The target was the N-terminal domain of a resolvase from Ruminococcus. Its binding site combined a helical face (E29, K32, K33, T36, E37), a stretch running from G44 to I50 with N8 alongside, and a patch formed by S75, G76 and K77.

Target sequence: MAKQTTYNVGIYVRLSQEDERAGESLSIENQKKMLTEYVSKQEGWNLIEICEDDGYSGTSFDRPGIKQILDDAKSGKINLILCKDLSRFGRNYIEVGQYIDYIFPSFNIRFIALSDNVDTLDRNSSAMDLI

The starting design was an 86-residue minibinder that laid its β-strands across this site.

Starting sequence: MKITPLPPMSEEVEKRVLREAEKIEKLLKKRYPDVKDDVTFTVSEFNGTYYVSGIVRSEKRIVVALASLDKNGKLISMRIYDIPLN

Predicted starting complex, target first:
């Protein structure tokens, strides 16, 4: 099966203090473990950076880690953003949908949310249809 | 160590990049004695900077080294992540 999959990958992780108190969200370290292990199994992927927002709510994109990874994606330093699920990326569904359906494709950025089965390279993966 | 095909660079810069990757592998194995396997390195280039990623797994941990090198292959920065499996 011939496949061209060369990517410069940015991992994004986030946890709010409310997430920690609820007790069911993966810790920052477990998110890094899950995502780094996933990257290590992908042929042709180069992990460039891990951006994190520890102690931040996902209700706005005014967070240093998300700003960094979005800037790097727009500039071409990375062309794949990997996170655990959509709620790590953002909680404002209108903004998240704008990124996934329009902004990332227009910059040729692949976006993956593993637990939600979102992969923008695979347009039939339908997690965004639920938003 | 294992290293994927390098992006275009001069022979002189290639030697320096490989030397820096070897230094990183030695550092990781000294700091984490449980790491026995060869570190797998990948290299990308962006705007004259080389980004070197080294990843290796042991029974106890995943270790990731993310480094940047200047256009001549000299280390600018490095960050090491120790991610326990237990």
């Amino acid at each position: 099966m011939a496949k061209q999959t060369t990517y410069n990958v940015g991992i994004y992780v986030r946890l709010s203090q409310e997430d920690e108190r609820a007790g069911e969200s993966l810790s920052i370290e477990n998110q890094k473990k899950m995502l780094t292990e996933y990257v290590s199994k992908q042929e042709g992927w180069n992990l460039i950076e891990i951006c994190e927002d520890d102690g931040y709510s996902g209700t706005s994109f005014d967070r240093p880690g998300i700003k960094q990874i979005l800037d790097d994606a727009k500039s071409g330093k990375i062309n794949l953003i990997l996170c655990k699920d959509l709620s790590r990326f953002g909680r404002n569904y209108i903004e998240v949908g704008q990124y996934i359906d329009y902004i990332f494709p227009s910059f040729n950025i692949r976006f993956i949310a593993l637990s939600d089965n979102v992969d923008t390279l695979d347009r039939n993966s339908s997690a965004m249809d639920l938003i | 160590m294992k290293i994927t095909p390098l992006p275009p660079m001069s022979e002189e810069v290639e030697k320096r990049v490989l030397r820096e990757a070897e230094k990183i592998e030695k550092l990781l194995k000294k700091r984490y004695p449980d790491v026995k396997d060869d570190v797998t390195f990948t290299v990308s280039e962006f705007n004259g900077t080389y980004y070197v990623s080294g990843i290796v797994r042991s029974e106890k941990r995943i270790v990731v080294a993310l480094a940047s090198l200047d256009k001549n292959g000299k280390l600018i920065s490095m960050r090491i992540y120790d991610i326990p499996l237990n």

All structures and outcomes here were computed, with each change judged from a predicted model of the interface and never measured. Each mutant was built on and compared with the working design, the best one so far. Changes always refer to binder residues.

## Mutant 1: L66->Y

Binder L66, on strand 4, packed against target L47 and E49. With tyrosine there, the modelled interaction got much weaker. No reliable pose emerged, perhaps because the ring was too bulky for the space.

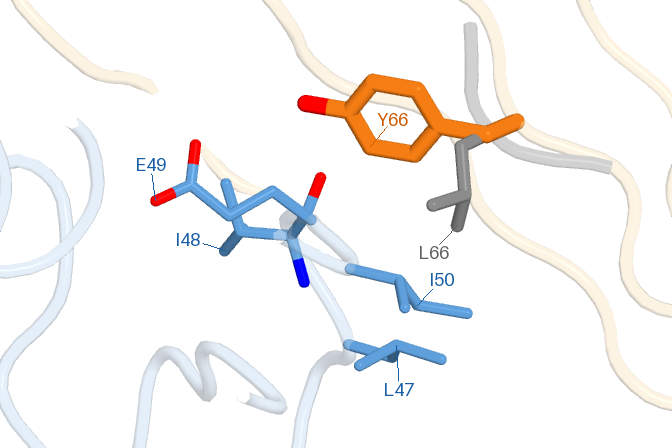
L66->Y near target L47 to I50, overlaid on the earlier pose, with the old side chain gray, the new one orange and target residues blue. These views use one predicted model apiece and draw its polar contacts as dashes; the description keeps to bonds found in a majority of the models.

## Mutant 2: L66->R

The same leucine, resting on target L47 and E49, became arginine. Predicted affinity decreased sharply, and the complex could not be modelled confidently. Any attraction to E49 apparently failed to make up for placing a charge against L47.

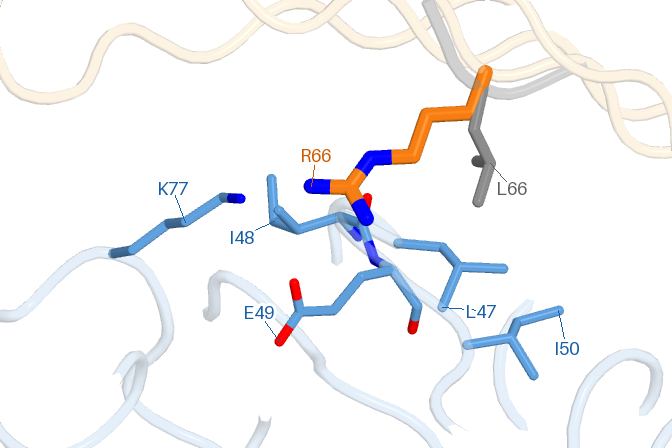
L66->R overlaid on the earlier pose, near target L47, E49 and K77.

## Mutant 3: I62->D

Binder I62, also on strand 4, lay against target E37. The aspartate mutant was predicted to bind far more weakly. Its placement was uncertain, but it probably traded nonpolar packing for repulsion between carboxylates.

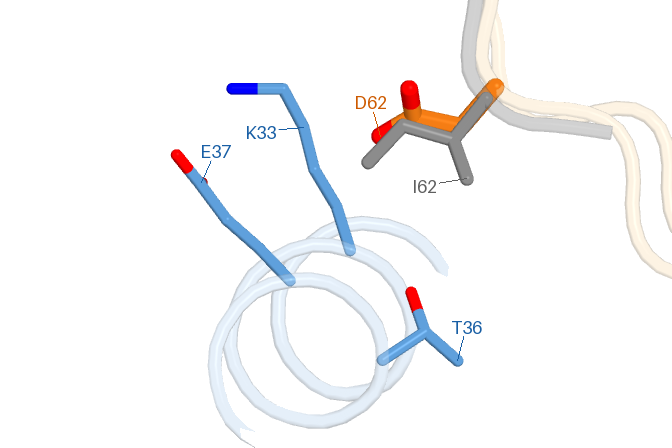
I62->D beside target K33, T36 and E37.

## Mutant 4: S44->N

On strand 2, binder S44 hydrogen-bonded to target N8 and N46. Asparagine made the modelled interaction much weaker and left no trustworthy pose. Although it can also form hydrogen bonds, its longer side chain may not have fitted where the small hydroxyl did.

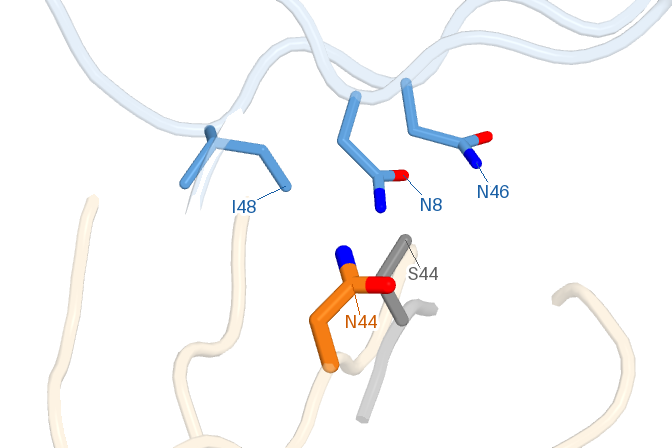
S44->N with target N8, N46 and I48.

## Mutant 5: V43->L/R57->L

Binder V43, on strand 2, only grazed target N46, while R57, on strand 3, formed a salt bridge with target E37. Predicted affinity was essentially unchanged, and the starting design stayed. Both leucines merely brushed those partners, and binder S53 exchanged its hydrogen bond to the target L47 backbone for packing. The salt bridge therefore seemed dispensable in this setting.

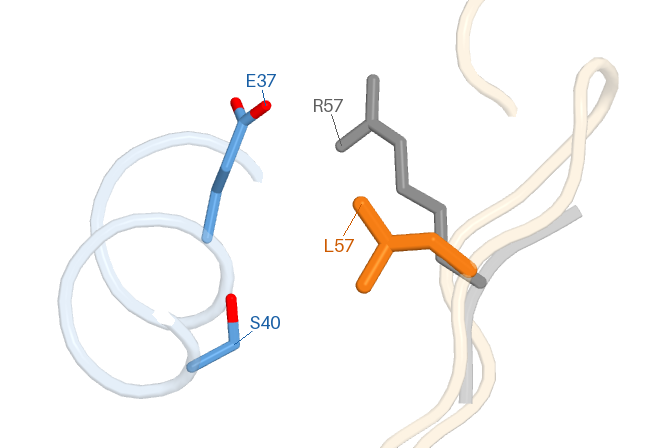
R57->L near target E37 and S40.

## Mutant 6: Y51->R

Binder Y51, on strand 3, packed against target I48 and K77. With arginine, predicted affinity decreased. The pose was doubtful, though losing the ring and bringing a positive charge near K77 could both have hurt.

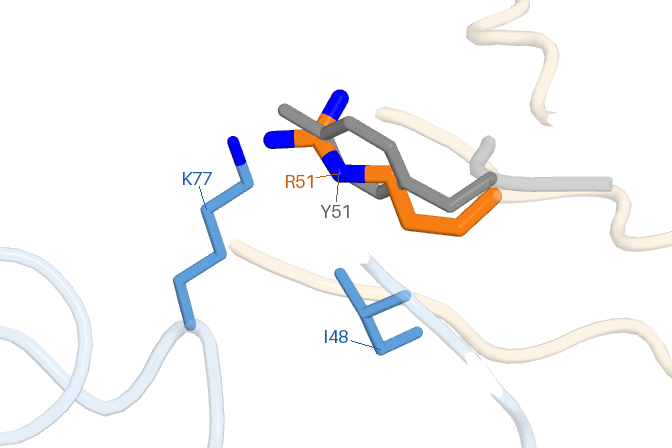
Y51->R beside target I48 and K77.

## Mutant 7: L66->M/Y81->R

Binder L66 sat on target L47 and E49, and Y81, on strand 5, on target I50. This mutant was predicted to bind much more weakly, with no dependable pose. Either change could have disturbed the nonpolar packing.

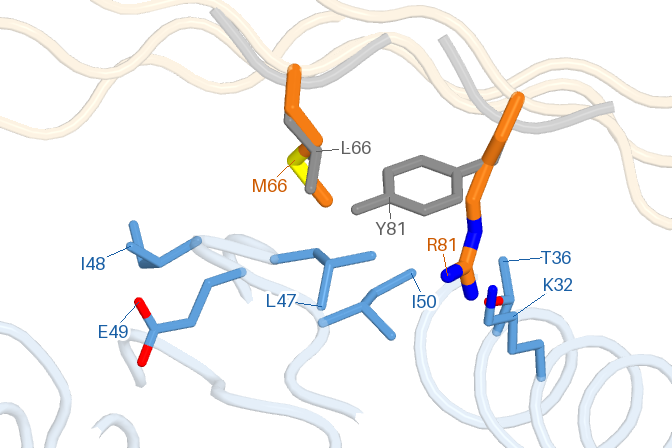
L66->M/Y81->R overlaid on the earlier pose, near target L47, E49 and I50.

## Mutant 8: F46->L/D82->R

Binder F46, on strand 2, covered target S75, G76 and K77, whereas D82, on strand 5, hardly reached target E29. The modelled interaction got weaker, and the binder's position became uncertain. Leucine may have covered the patch less well than a flat ring, but the two changes could not be separated.

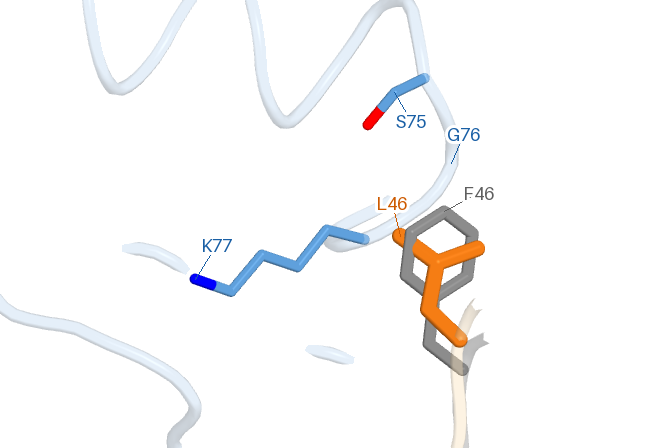
F46->L at target S75, G76 and K77.

## Mutant 9: Y81->H

Binder Y81, which packed on target I50, was replaced by a smaller ring. Predicted affinity increased, and this became the working design. H81 kept the I50 contact. New packing appeared between binder S44 and target N46, binder S53 and target L47, and binder I55 and target T36, while binder I83 lost touch with T36. The smaller ring may have let the sheet settle differently.

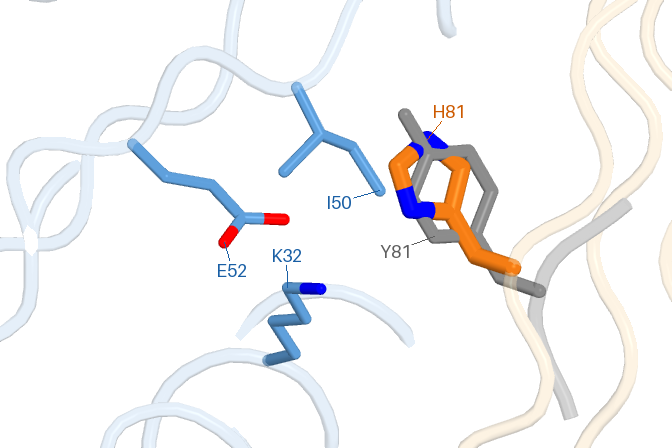
Y81->H among target K32, I50 and E52.

## Mutant 10: S44->T/P84->L

Binder S44 now hydrogen-bonded to target N8 and packed on target N46, and P84, on strand 5, skimmed target E29. The mutant was predicted to bind more weakly. T44 kept the packing without the hydrogen bond, L84 made no lasting contact, and the packing gained by binder S53 and I55 disappeared. Threonine's extra methyl may have crowded the site, although losing the proline could also have mattered.

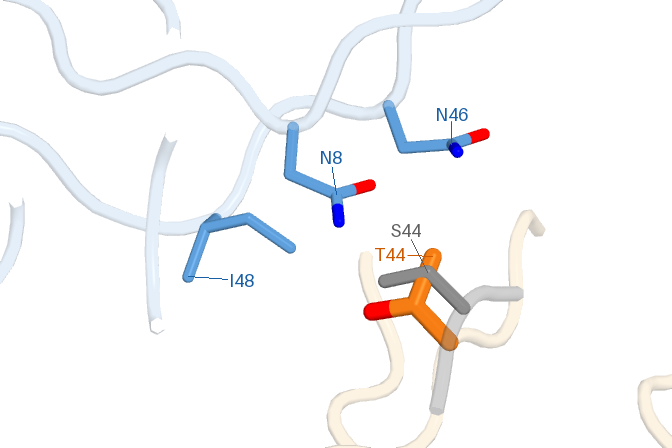
S44->T with target N8, N46 and I48.

## Mutant 11: E11->P

Binder E11, in helix 1, had no persistent contact with the target. Proline left the modelled interaction about as strong, so it was not kept. P11 also stayed clear of the interface. Binder H81 gained a hydrogen bond to target K32 and binder S44 lost its packing on target N46, with no net effect.

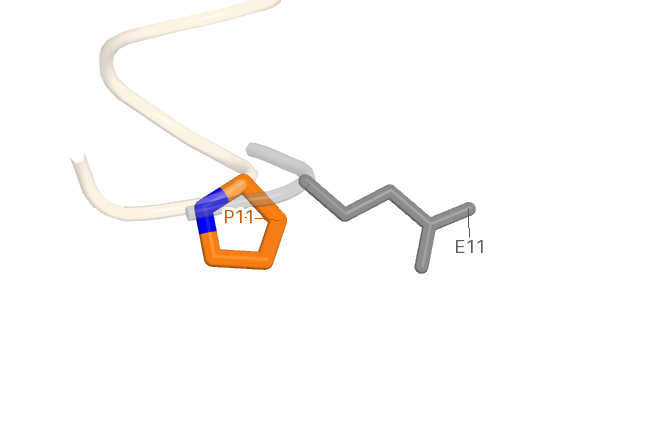
E11->P, with no target residue close enough to draw.

## Mutant 12: L66->G/R79->Y

Binder L66 packed along target L47, I48 and E49, while R79, on strand 5, was only just within reach of target I50. A large decrease in predicted affinity followed, and no convincing pose remained. Glycine would remove that packing and could loosen the strand, but the tyrosine may have shared responsibility.

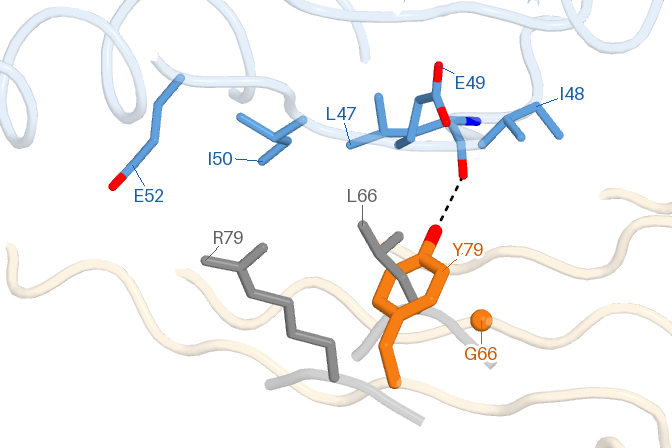
L66->G/R79->Y near target L47 to I50 and E52.

## Mutant 13: R79->Y/I83->Q

Binder R79 lightly touched target I50, and I83, on the same strand, lay against target K32 and K33. The modelled interaction got far weaker, without a reliable pose. Polar glutamine may have suited the lysines' hydrocarbon stems poorly. However, R79->Y occurred in both this mutant and the previous one and was never tested alone.

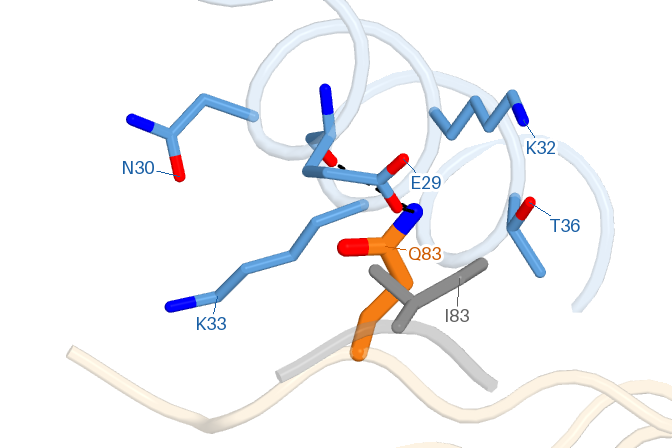
I83->Q near target E29, K32, K33 and T36.

## Mutant 14: K23->R/D82->L

Binder K23, in helix 1, made no regular target contact, and D82 just brushed target E29. The mutant was predicted to bind more tightly and became the working design. Neither new side chain held a contact, but binder I83 regained its packing on target T36. Removing a negative charge near E29 or steadying the strand might have helped, though neither change was isolated.

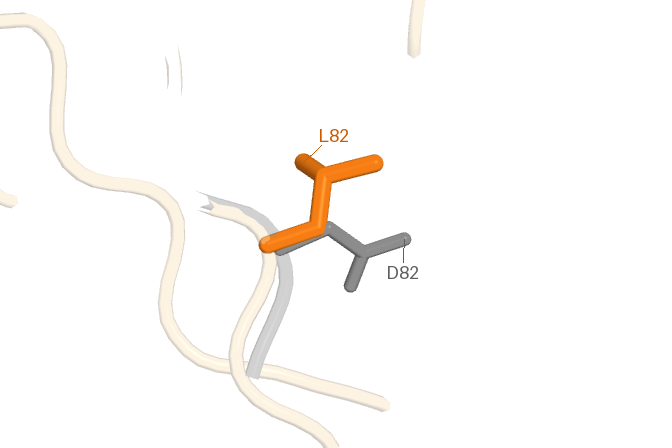
D82->L, with no target residue near enough to show.

## Mutant 15: P7->V

Binder P7 lay in a loop near the N-terminus and had no stable contact with the target. With valine, predicted affinity increased greatly, giving a new working design. V7 made no steady contact either, but its neighbour L6 now packed on target G44 and W45. Removing proline's backbone constraint probably let the loop reach this surface.

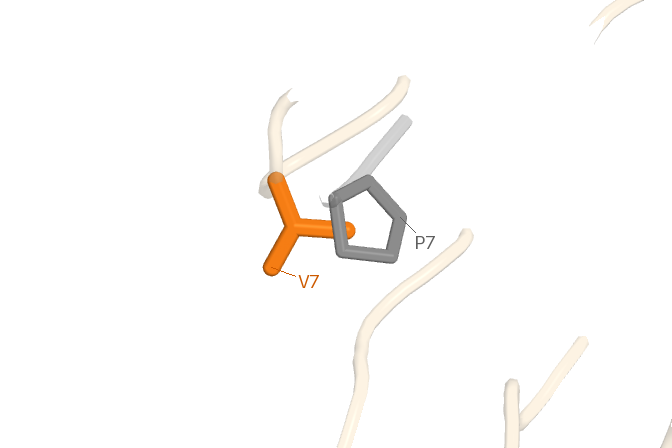
P7->V, with no target residue within drawing range.

## Mutant 16: R57->M/L85->I

Binder R57 formed its salt bridge with target E37, and L85, in the C-terminal loop, packed on target K33. The pair of changes made the modelled interaction much weaker, and the pose was unreliable. Since mutant 5 had tolerated losing the salt bridge, suspicion fell on β-branched isoleucine or on methionine itself, but the cause remained open.

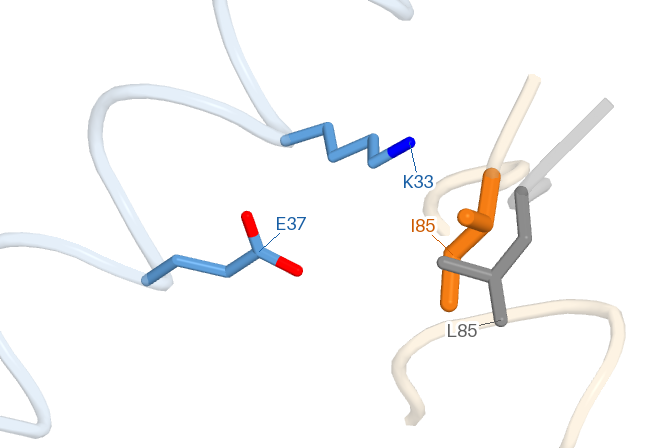
L85->I overlaid on the earlier pose, near target K33 and E37.

## Mutant 17: L85->F

Binder L85, against target K33, became phenylalanine. Predicted affinity held about level, and the working design stayed. F85 kept the K33 contact, which binder I62 now joined. This position apparently had room for a ring without benefiting from it.

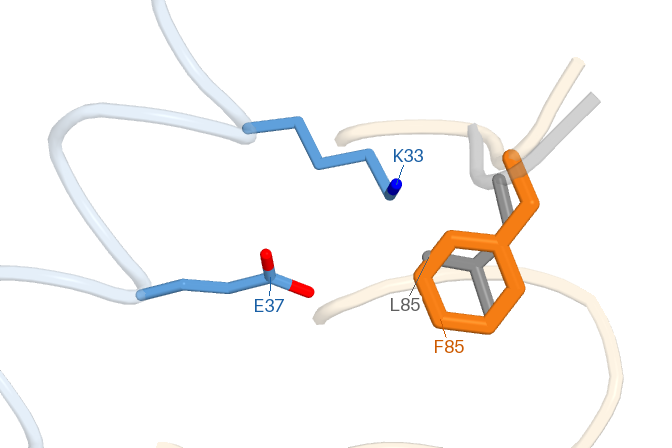
L85->F beside target K33 and E37.

## What the predictions favored

The best design was mutant 15, which carried P7->V/K23->R/Y81->H/D82->L. It had a confidently modelled interface and was predicted to bind far more tightly than the starting design.

Final sequence: MKITPLVPMSEEVEKRVLREAERIEKLLKKRYPDVKDDVTFTVSEFNGTYYVSGIVRSEKRIVVALASLDKNGKLISMRIHLIPLN

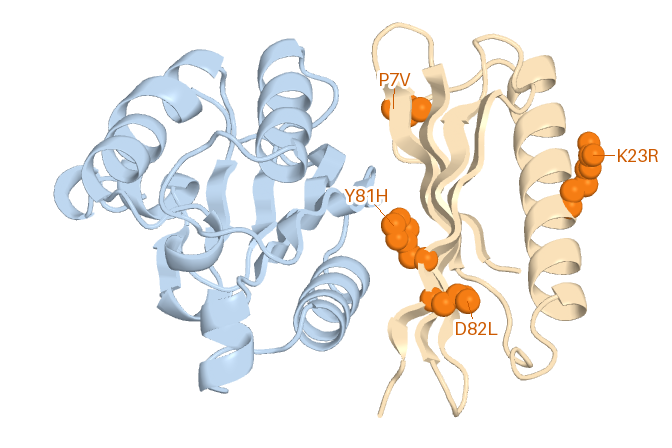
The final complex, with the target pale blue, the binder pale orange and side chains that differ from the start as orange spheres.

The predictions favored nonpolar packing across the site, even against charged target residues. Binder L66 on target L47 and E49, I62 on target E37, and Y51 on target I48 and K77 had the clearest support from single changes. Binder F46 on the target's S75 to K77 patch and I83 on its K32, K33 and T36 also looked worth keeping, though they were only changed in pairs. At binder position 44, a small serine suited target N8 and N46. Histidine was preferred to tyrosine at position 81, against target I50, and leucine or phenylalanine served at 85, against target K33.

The largest predicted gain came indirectly, with valine at binder position 7 and L6 reaching target G44 and W45, whereas the R57 salt bridge seemed optional. The predictions argued against an aromatic ring or arginine at binder position 66, an acid at 62, arginine at 51 and a larger side chain at 44.